Side-chain swaps in a minibinder for a DinB-like protein

The target is a DinB-like domain-containing protein from an unclassified Paenibacillus: MMQSLTEETGDRKYSPGKWSIKEVLGHVADTERIMAYRMLCIARGDRTPLPGYDENEYMAGASFAASGLSDILKDYSAVRCSTLTLLRGIMEEAWLRTGTANNGLISARALAAIIAGHERHHIHIIQERYLSIV

The starting binder: SLEIEEIFKLMVKKNPEEALKMLKELLKEMKKYYDQTKHSKNSSFLKEQVFAVMDVFESIKEEFPEEYKEKVEKLIDELEELL

In silico complex, binder last:
Amino acid sequence: MMQSLTEETGDRKYSPGKWSIKEVLGHVADTERIMAYRMLCIARGDRTPLPGYDENEYMAGASFAASGLSDILKDYSAVRCSTLTLLRGIMEEAWLRTGTANNGLISARALAAIIAGHERHHIHIIQERYLSIV
Amino acid sequence: SLEIEEIFKLMVKKNPEEALKMLKELLKEMKKYYDQTKHSKNSSFLKEQVFAVMDVFESIKEEFPEEYKEKVEKLIDELEELL
């Protein structure tokens, strides 16, 4: 799916003021890094409270619009590879461990579900809103 | 995402009853997490996390035997009520 995107398509926005496809993909990669870090800490039993973050500040600081689509997709793939190797190493009991993120109690397994569903949600939006002919 | 959610799908195939129990526990977790974080900054991003969990529940619902699907749909509806 993502391999069929081009540099021209990567700059596409479905509405003024909305993120481009490159910015959405960068946001998904950033989110996965943060959620995977939370998942790592919590699965390891680290109970240190983890901060919230502002995705718009991350977007402003990243400058994805100035990046090439191929570089964004390369980073996206590297992030996913790191997440998968982490997941494979988490033992059954560790999945049930909880910690605090953004002042809320959350488990390692809930964070895995968020990672999977967040990508799925944004890929669906890209397909429906950005790549729709109609 | 397909690779990550396949872990959840495998749990359904091995033991649908235990998988349903896990979904019920995840629902309770997400309700509590949402309640604890809804007064924090970035409430729109919090809703995105609820959407994400709903999308996983929708995806793995199709792997359940037919007799479980109505119960999974009910859990999805409860997640949606948070939005």
């Amino acid at each position: 799916m993502m391999q069929s995107l081009t540099e021209e398509t990567g700059d596409r926005k479905y509405s003024p003021g909305k993120w481009s496809i490159k910015e959405v993909l960068g946001h998904v990669a950033d989110t996965e890094r943060i959620m995977a870090y939370r998942m790592l800490c919590i699965a390891r039993g680290d109970r240190t409270p983890l901060p919230g973050y502002d995705e718009n500040e991350y977007m402003a600081g990243a400058s994805f619009a100035a990046s090439g689509l191929s570089d964004i997709l390369k980073d996206y793939s590297a992030v996913r590879c790191s997440t998968l190797t982490l997941l494979r190493g988490i033992m059954e009991e560790a999945w049930l461990r909880t910690g605090t993120a953004n002042n809320g109690l959350i488990s390692a397994r809930a964070l895995a579900a968020i990672i999977a569903g967040h990508e799925r949600h944004h890929i669906h939006i890209i397909q429906e809103r950005y790549l729709s002919i109609v | 995402s397909l690779e990550i959610e396949e872990i959840f799908k495998l749990m359904v195939k091995k033991n649908p009853e235990e998988a349903l129990k896990m979904l019920k526990e995840l629902l309770k977790e997400m309700k509590k997490y949402y309640d604890q974080t809804k007064h924090s900054k970035n409430s729109s991003f919090l809703k995105e996390q609820v959407f994400a969990v709903m999308d996983v529940f929708e995806s793995i619902k199709e792997e359940f035997p037919e007799e479980y699907k109505e119960k999974v749909e009910k859990l999805i509806d409860e997640l949606e009520e948070l939005l």

Every structure and binding outcome here is computed, not measured.

Does the E3Q+F8L+M22L+A52D variant outperform the starting binder, our first baseline? Binder E3 touches target L84, F8 target A112 and A113, M22 target R109, and A52 target I114, G117 and H118.

Prediction: No, it underperforms badly. L8 loses steady contact, while D52 hydrogen-bonds to the backbone of target H118. Losing a ring and crowding a charge against the target may both be costly.

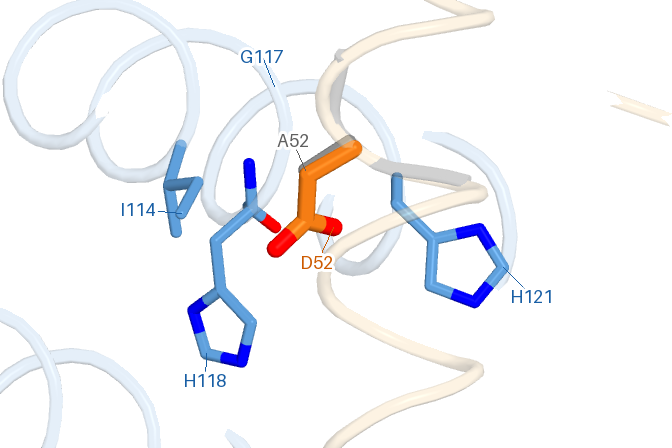
A52D, with the old side chain gray, the new one orange, and target I114, G117, H118 and H121 blue. Only one of the repeated predictions is pictured each time, with dashes for its possible hydrogen bonds; a bond that most other predictions lack is treated as absent in the text.

What does Y33I+S40D+V56I do to binding? In the binder's second helix, Y33 lies against target G104 and I106, and S40 grazes target N102. Third-helix V56 meets target A113 and A116.

Prediction: It weakens binding greatly. I33 keeps only target I106, and I56 only target A116. Isoleucine may cover this surface less well than tyrosine's flat ring.

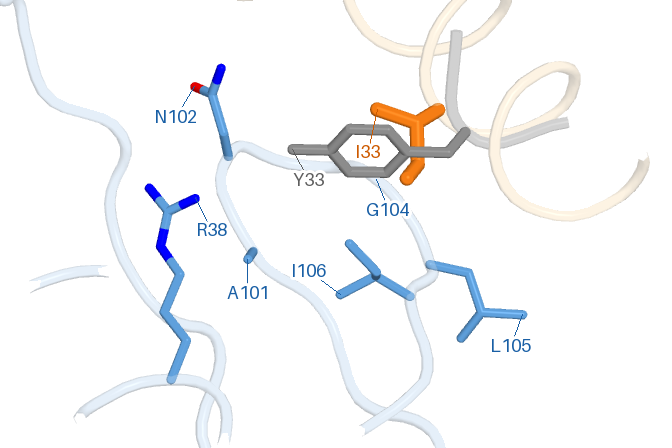
Y33I beside target G104, L105 and I106.

Say we engineer L2M+L26S+M30F into the binder. Gain, loss, or no real change? Only L26, in the second helix, has steady contacts, with target R109 and A110.

Prediction: A large loss. S26 merely brushes target R109, and F30 target I114. Serine is probably too small and polar to replace leucine's packing.

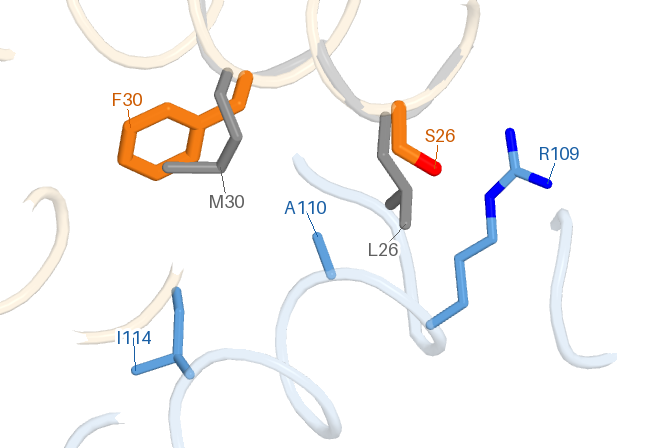
L26S+M30F with target R109, A110 and I114.

How is the thermodynamic favourability of binding affected by M22Y+Y33F+Q36V+F45Y? M22 meets target R109, and Y33 target G104 and I106. Q36 hydrogen-bonds to target L105's backbone, and third-helix F45 covers target T31, M35, Y53 and E55.

Prediction: It goes down sharply. Y22 and F33 keep their partners, but V36 cannot make the hydrogen bond, and Y45 leaves target T31 and M35. Either loss might contribute.

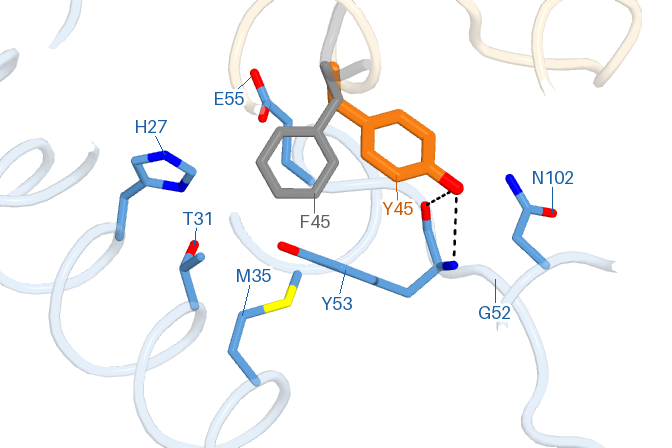
F45Y among target T31, M35, Y53 and E55.

Does I7V+E29Y+F45Y+V56R make this a better binder? I7 touches target L87, and second-helix E29 hydrogen-bonds to target S107 and pairs with target R109. F45 covers the patch around target M35, and V56 meets target A113 and A116.

Prediction: No, a much worse one. The binder shifts, Y29 bonds to target R38 instead, and R56 sits near target R120. A lost salt bridge and repulsion between arginines are plausible causes.

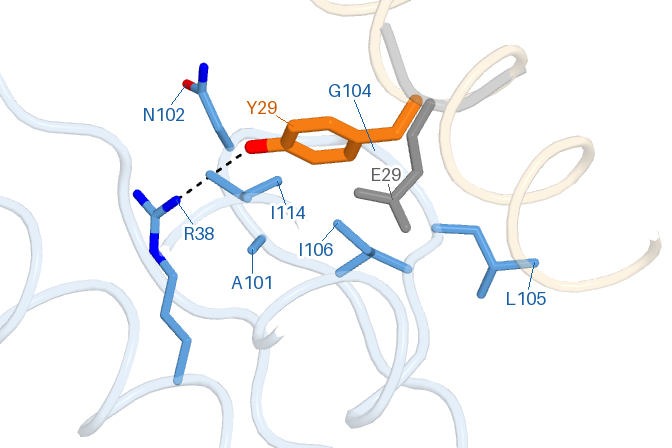
E29Y, with the old binder laid onto the new pose, near target R38, G104, I106 and I114.

Does the E5K+Q36N+E48D variant outperform the baseline? First-helix E5 forms a salt bridge with target R120, Q36 bonds to target L105's backbone, and third-helix E48 hydrogen-bonds to target H27, H118 and H122.

Prediction: No, it falls far short. K5 brings positive charge to target R120. The shorter N36 and D48 lose their original bonds, with D48 reaching target H121 and lying near the acidic target E55. Like-charge repulsion may be to blame.

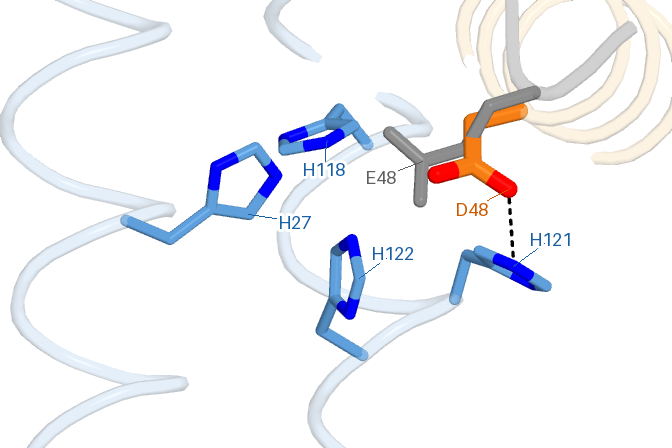
E48D with target H27, H118, H121 and H122.

What does E5Y+E25W+V56Q do to binding? E5 and E25 pair with target R120 and R109 respectively, and V56 rests on target A113 and A116.

Prediction: It weakens binding severely. W25 lies against target S107 and R109, Y5 has no steady partner, and Q56 only skims the surface. Removing both salt bridges probably matters.

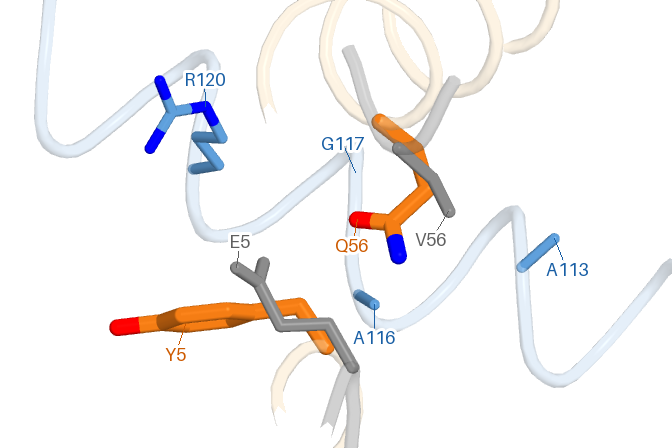
V56Q+E5Y near target A113, A116, G117 and R120.

Say we introduce E3R+E5L+M22L+A52P. Gain, loss, or no real change? E3 touches target L84, E5 target R120, M22 target R109, and A52 target I114, G117 and H118.

Prediction: A loss. R3, L22 and P52 keep the same neighbours, but L5 gives up the salt bridge. Proline, lacking a backbone amide hydrogen, may also strain the binder's third helix.

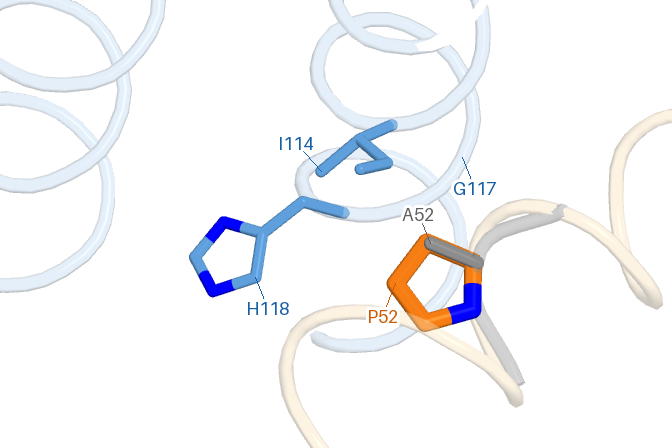
A52P against target I114, G117 and H118.

How does S1W+S40A+F45R affect the favourability of binding? Terminal S1 hydrogen-bonds to target E119, S40 grazes target N102, and F45 covers target T31, M35, Y53 and E55.

Prediction: It drops steeply. W1 lies against target M2, Y76 and E119, and R45 forms a salt bridge with target E55. These apparently fail to repay the lost bonds to target E119 or the lost ring packing.

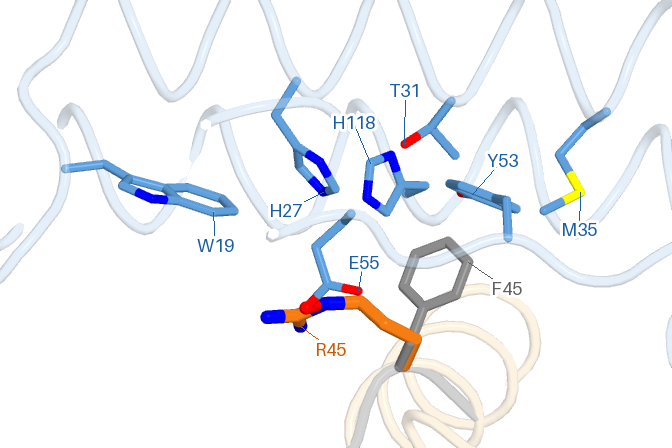
F45R with target T31, M35, Y53 and E55.

Does L26F+Y33F+K41L+F45H make this a better binder? L26 touches target R109 and A110, Y33 target G104 and I106, and F45 the patch around target M35. Loop residue K41 has no steady partner.

Prediction: No, a far worse one. F26 moves off target R109 toward target A113, F33 keeps its contacts, L41 reaches target N102, and H45 bonds to target E55. A rigid ring may fit poorly where L26 sits.

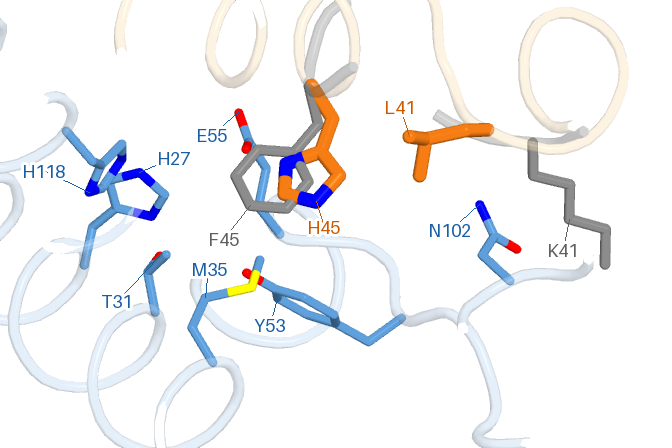
F45H+K41L near target M35, Y53, E55 and N102.

Does the L2Q+E3S+L26F+A52G variant outperform the baseline? L2 lacks steady contact, while E3 meets target L84, L26 target R109 and A110, and A52 target I114, G117 and H118.

Prediction: No, it underperforms by a wide margin. S3 loses contact, G52 makes only glancing ones, and F26 again leaves target R109. That recurrence casts suspicion on L26F without isolating it.

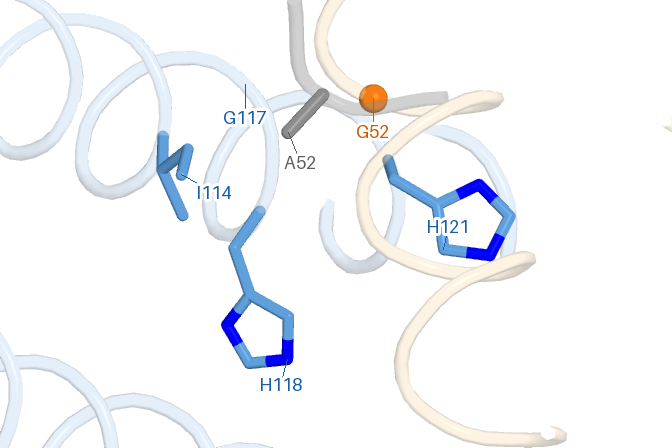
A52G beside target I114, G117, H118 and H121.

What does Q36S+T37Y+S40Q do to binding? Late in the second helix, Q36 bonds to target L105's backbone, T37 touches target N102, and S40 brushes the same residue.

Prediction: It weakens binding greatly. Y37 bonds to the backbone of target A101, N102 and G104, but S36 loses its bond, as does binder N42 with target Y53. The contacts alone do not explain so large a drop.

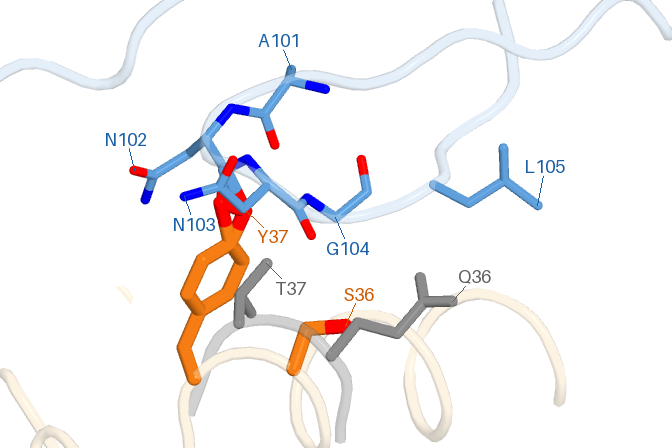
T37Y+Q36S along target A101 to L105.

Say we build in L26Q+F45Y+Q49W. Gain, loss, or no real change? L26 rests on target R109 and A110, F45 on the patch around target M35, and Q49 on target I114.

Prediction: A heavy loss. W49 adds target M35 and Y45 moves to target D54 and E55, while Q26 hardly engages. Binder position 26 again seems to prefer leucine's nonpolar shape.

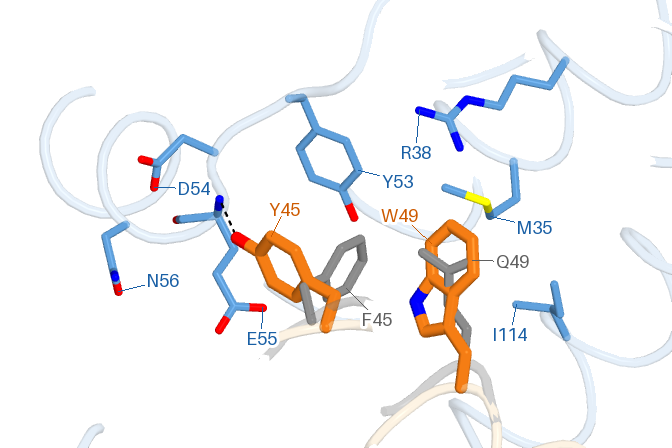
F45Y+Q49W with target M35, D54, E55 and I114.

How is the favourability of binding affected by K41G+F51T+D55Y? K41 has no steady partner. In the third helix, F51 touches target H121, and D55 only skims target G117, R120 and H121.

Prediction: It goes up, and this variant becomes the baseline. T51 keeps target H121, and Y55 settles against target R120 and H121. Aromatic rings suit the flat faces of arginine and histidine, a plausible source of the gain, though glycine may also relax the binder's loop.

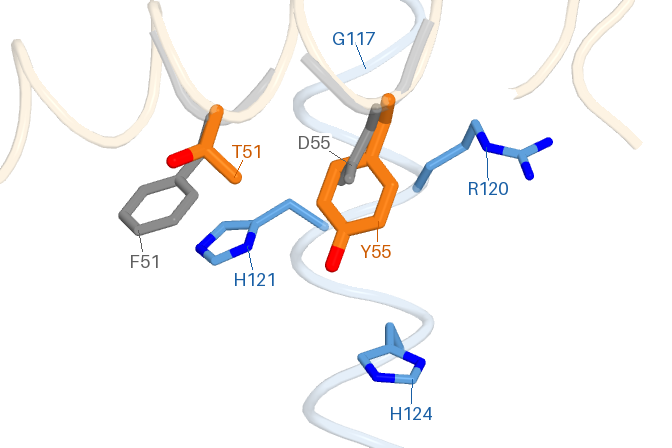
D55Y+F51T beside target G117, R120, H121 and H124.

Does L2E+K32N+Q49E+T51I make the new baseline a better binder? L2 grazes target R120 and K32 target L105, while Q49 touches target I114 and T51 target H121.

Prediction: No, it is about the same, and the swaps are not kept. E49 and I51 hold the same partners, suggesting that these positions tolerate some variety.

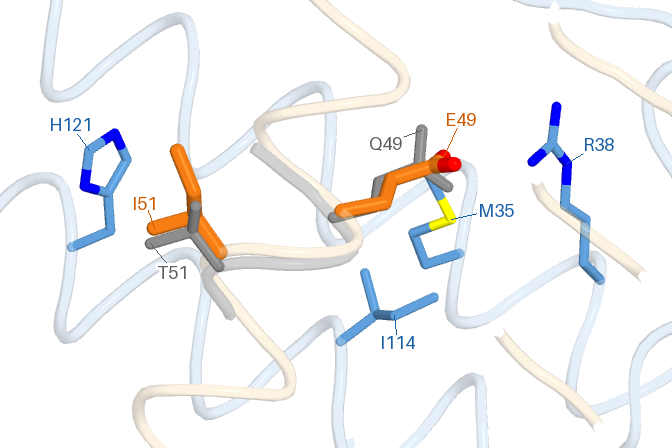
Q49E+T51I near target M35, R38, I114 and H121.

Does the I4V+T37V+F45D+V56F variant outperform the baseline? I4 nestles among target R80, L87, A112, I115 and A116. T37 meets target N102, F45 the patch around target M35, and V56 target A113 and A116.

Prediction: Yes, it outperforms and becomes the baseline. V4 keeps all but target A112, V37 keeps target N102, and F56 rests on target A113. Binder E3 gains a salt bridge to target R120, which may help. D45 scarcely reaches the target, so a ring there appears dispensable in this combination. No single swap can take the credit.

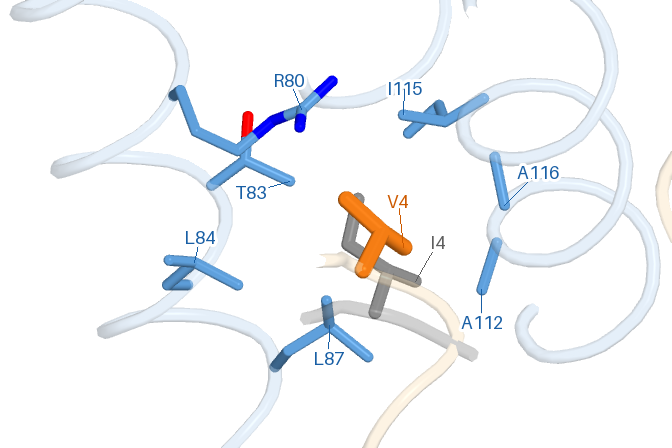
I4V among target R80, L87, A112, I115 and A116.

What does I7P+M30A+Q36N+Y55W do to binding? I7 touches target L87, M30 brushes target A110, and Q36 bonds to target L105's backbone. Y55 covers target G117, R120, H121 and H124.

Prediction: Nothing notable; binding holds steady and the baseline stays. P7 keeps target L87, and W55 covers the same patch, adding a hydrogen bond to target H121. N36 loses its bond, which therefore seems nonessential or compensated here.

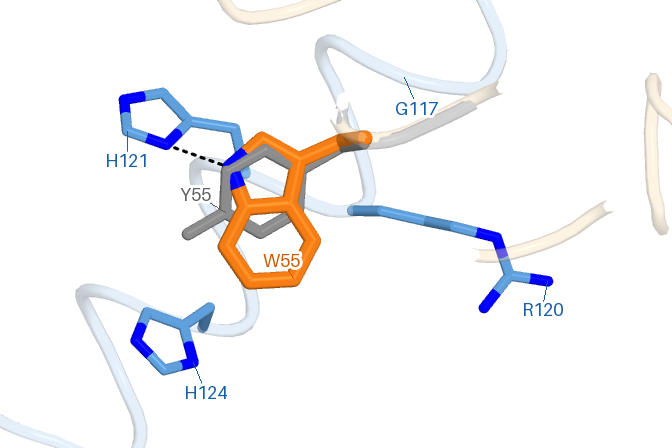
Y55W against target G117, R120, H121 and H124.

Say we engineer in E48L+Q49L+A52G. Gain, loss, or no real change? E48 bonds to target H27, H118 and H122 but lies near the acidic target E55. Q49 touches target I114, and A52 target I114, G117 and H118.

Prediction: No real change, so the baseline stands. L48 lies against target T31, Y53 and H118, L49 adds target M35, and G52 makes only light contact. Nonpolar packing and relief of repulsion may offset the lost hydrogen bonds.

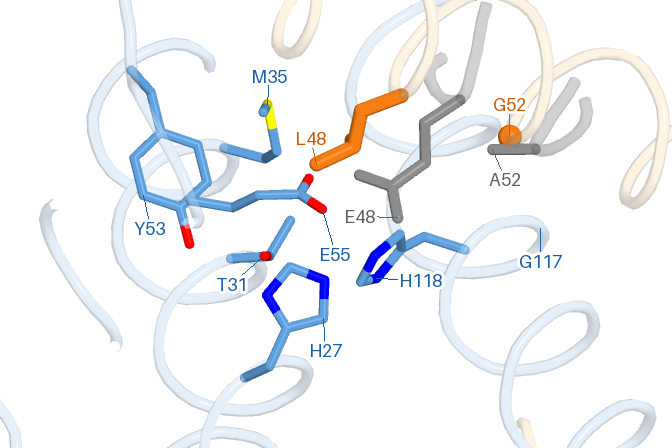
E48L+A52G with target H27, T31, Y53, E55 and H118.

The best predicted design carries I4V+T37V+K41G+F45D+F51T+D55Y+V56F: SLEVEEIFKLMVKKNPEEALKMLKELLKEMKKYYDQVKHSGNSSDLKEQVTAVMYFFESIKEEFPEEYKEKVEKLIDELEELL

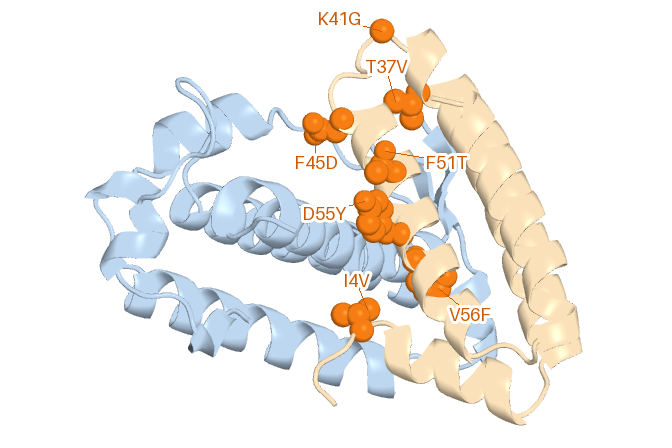
The final complex, with the target pale blue, the binder pale orange, and side chains that differ from the start as orange spheres.

Because every variant combines swaps, lessons about single positions are inferences. The predictions favor acidic binder residues facing the target's arginines: E3 and E5 by target R120, and E25 by target R109, with binder E29 hydrogen-bonding to target S107. They favor aliphatic side chains at binder positions 4 and 7 near target L87, and leucine at 26 against target R109 and A110. They also favor tyrosine at 33 over target G104 and I106, and tyrosine or tryptophan at 55 across target R120 and H121.

Binder position 52 seems best kept small, while 48 can offer either glutamate's hydrogen bonds or, with neighbouring swaps, leucine's packing. Positions 49 and 51 are tolerant, 45 need not be aromatic, and 56 accepts valine or phenylalanine. The predictions argue against positive charge at 5 or 56 near target R120, aspartate or proline at 52, and replacing binder L26 or the glutamates at 5, 25 and 29.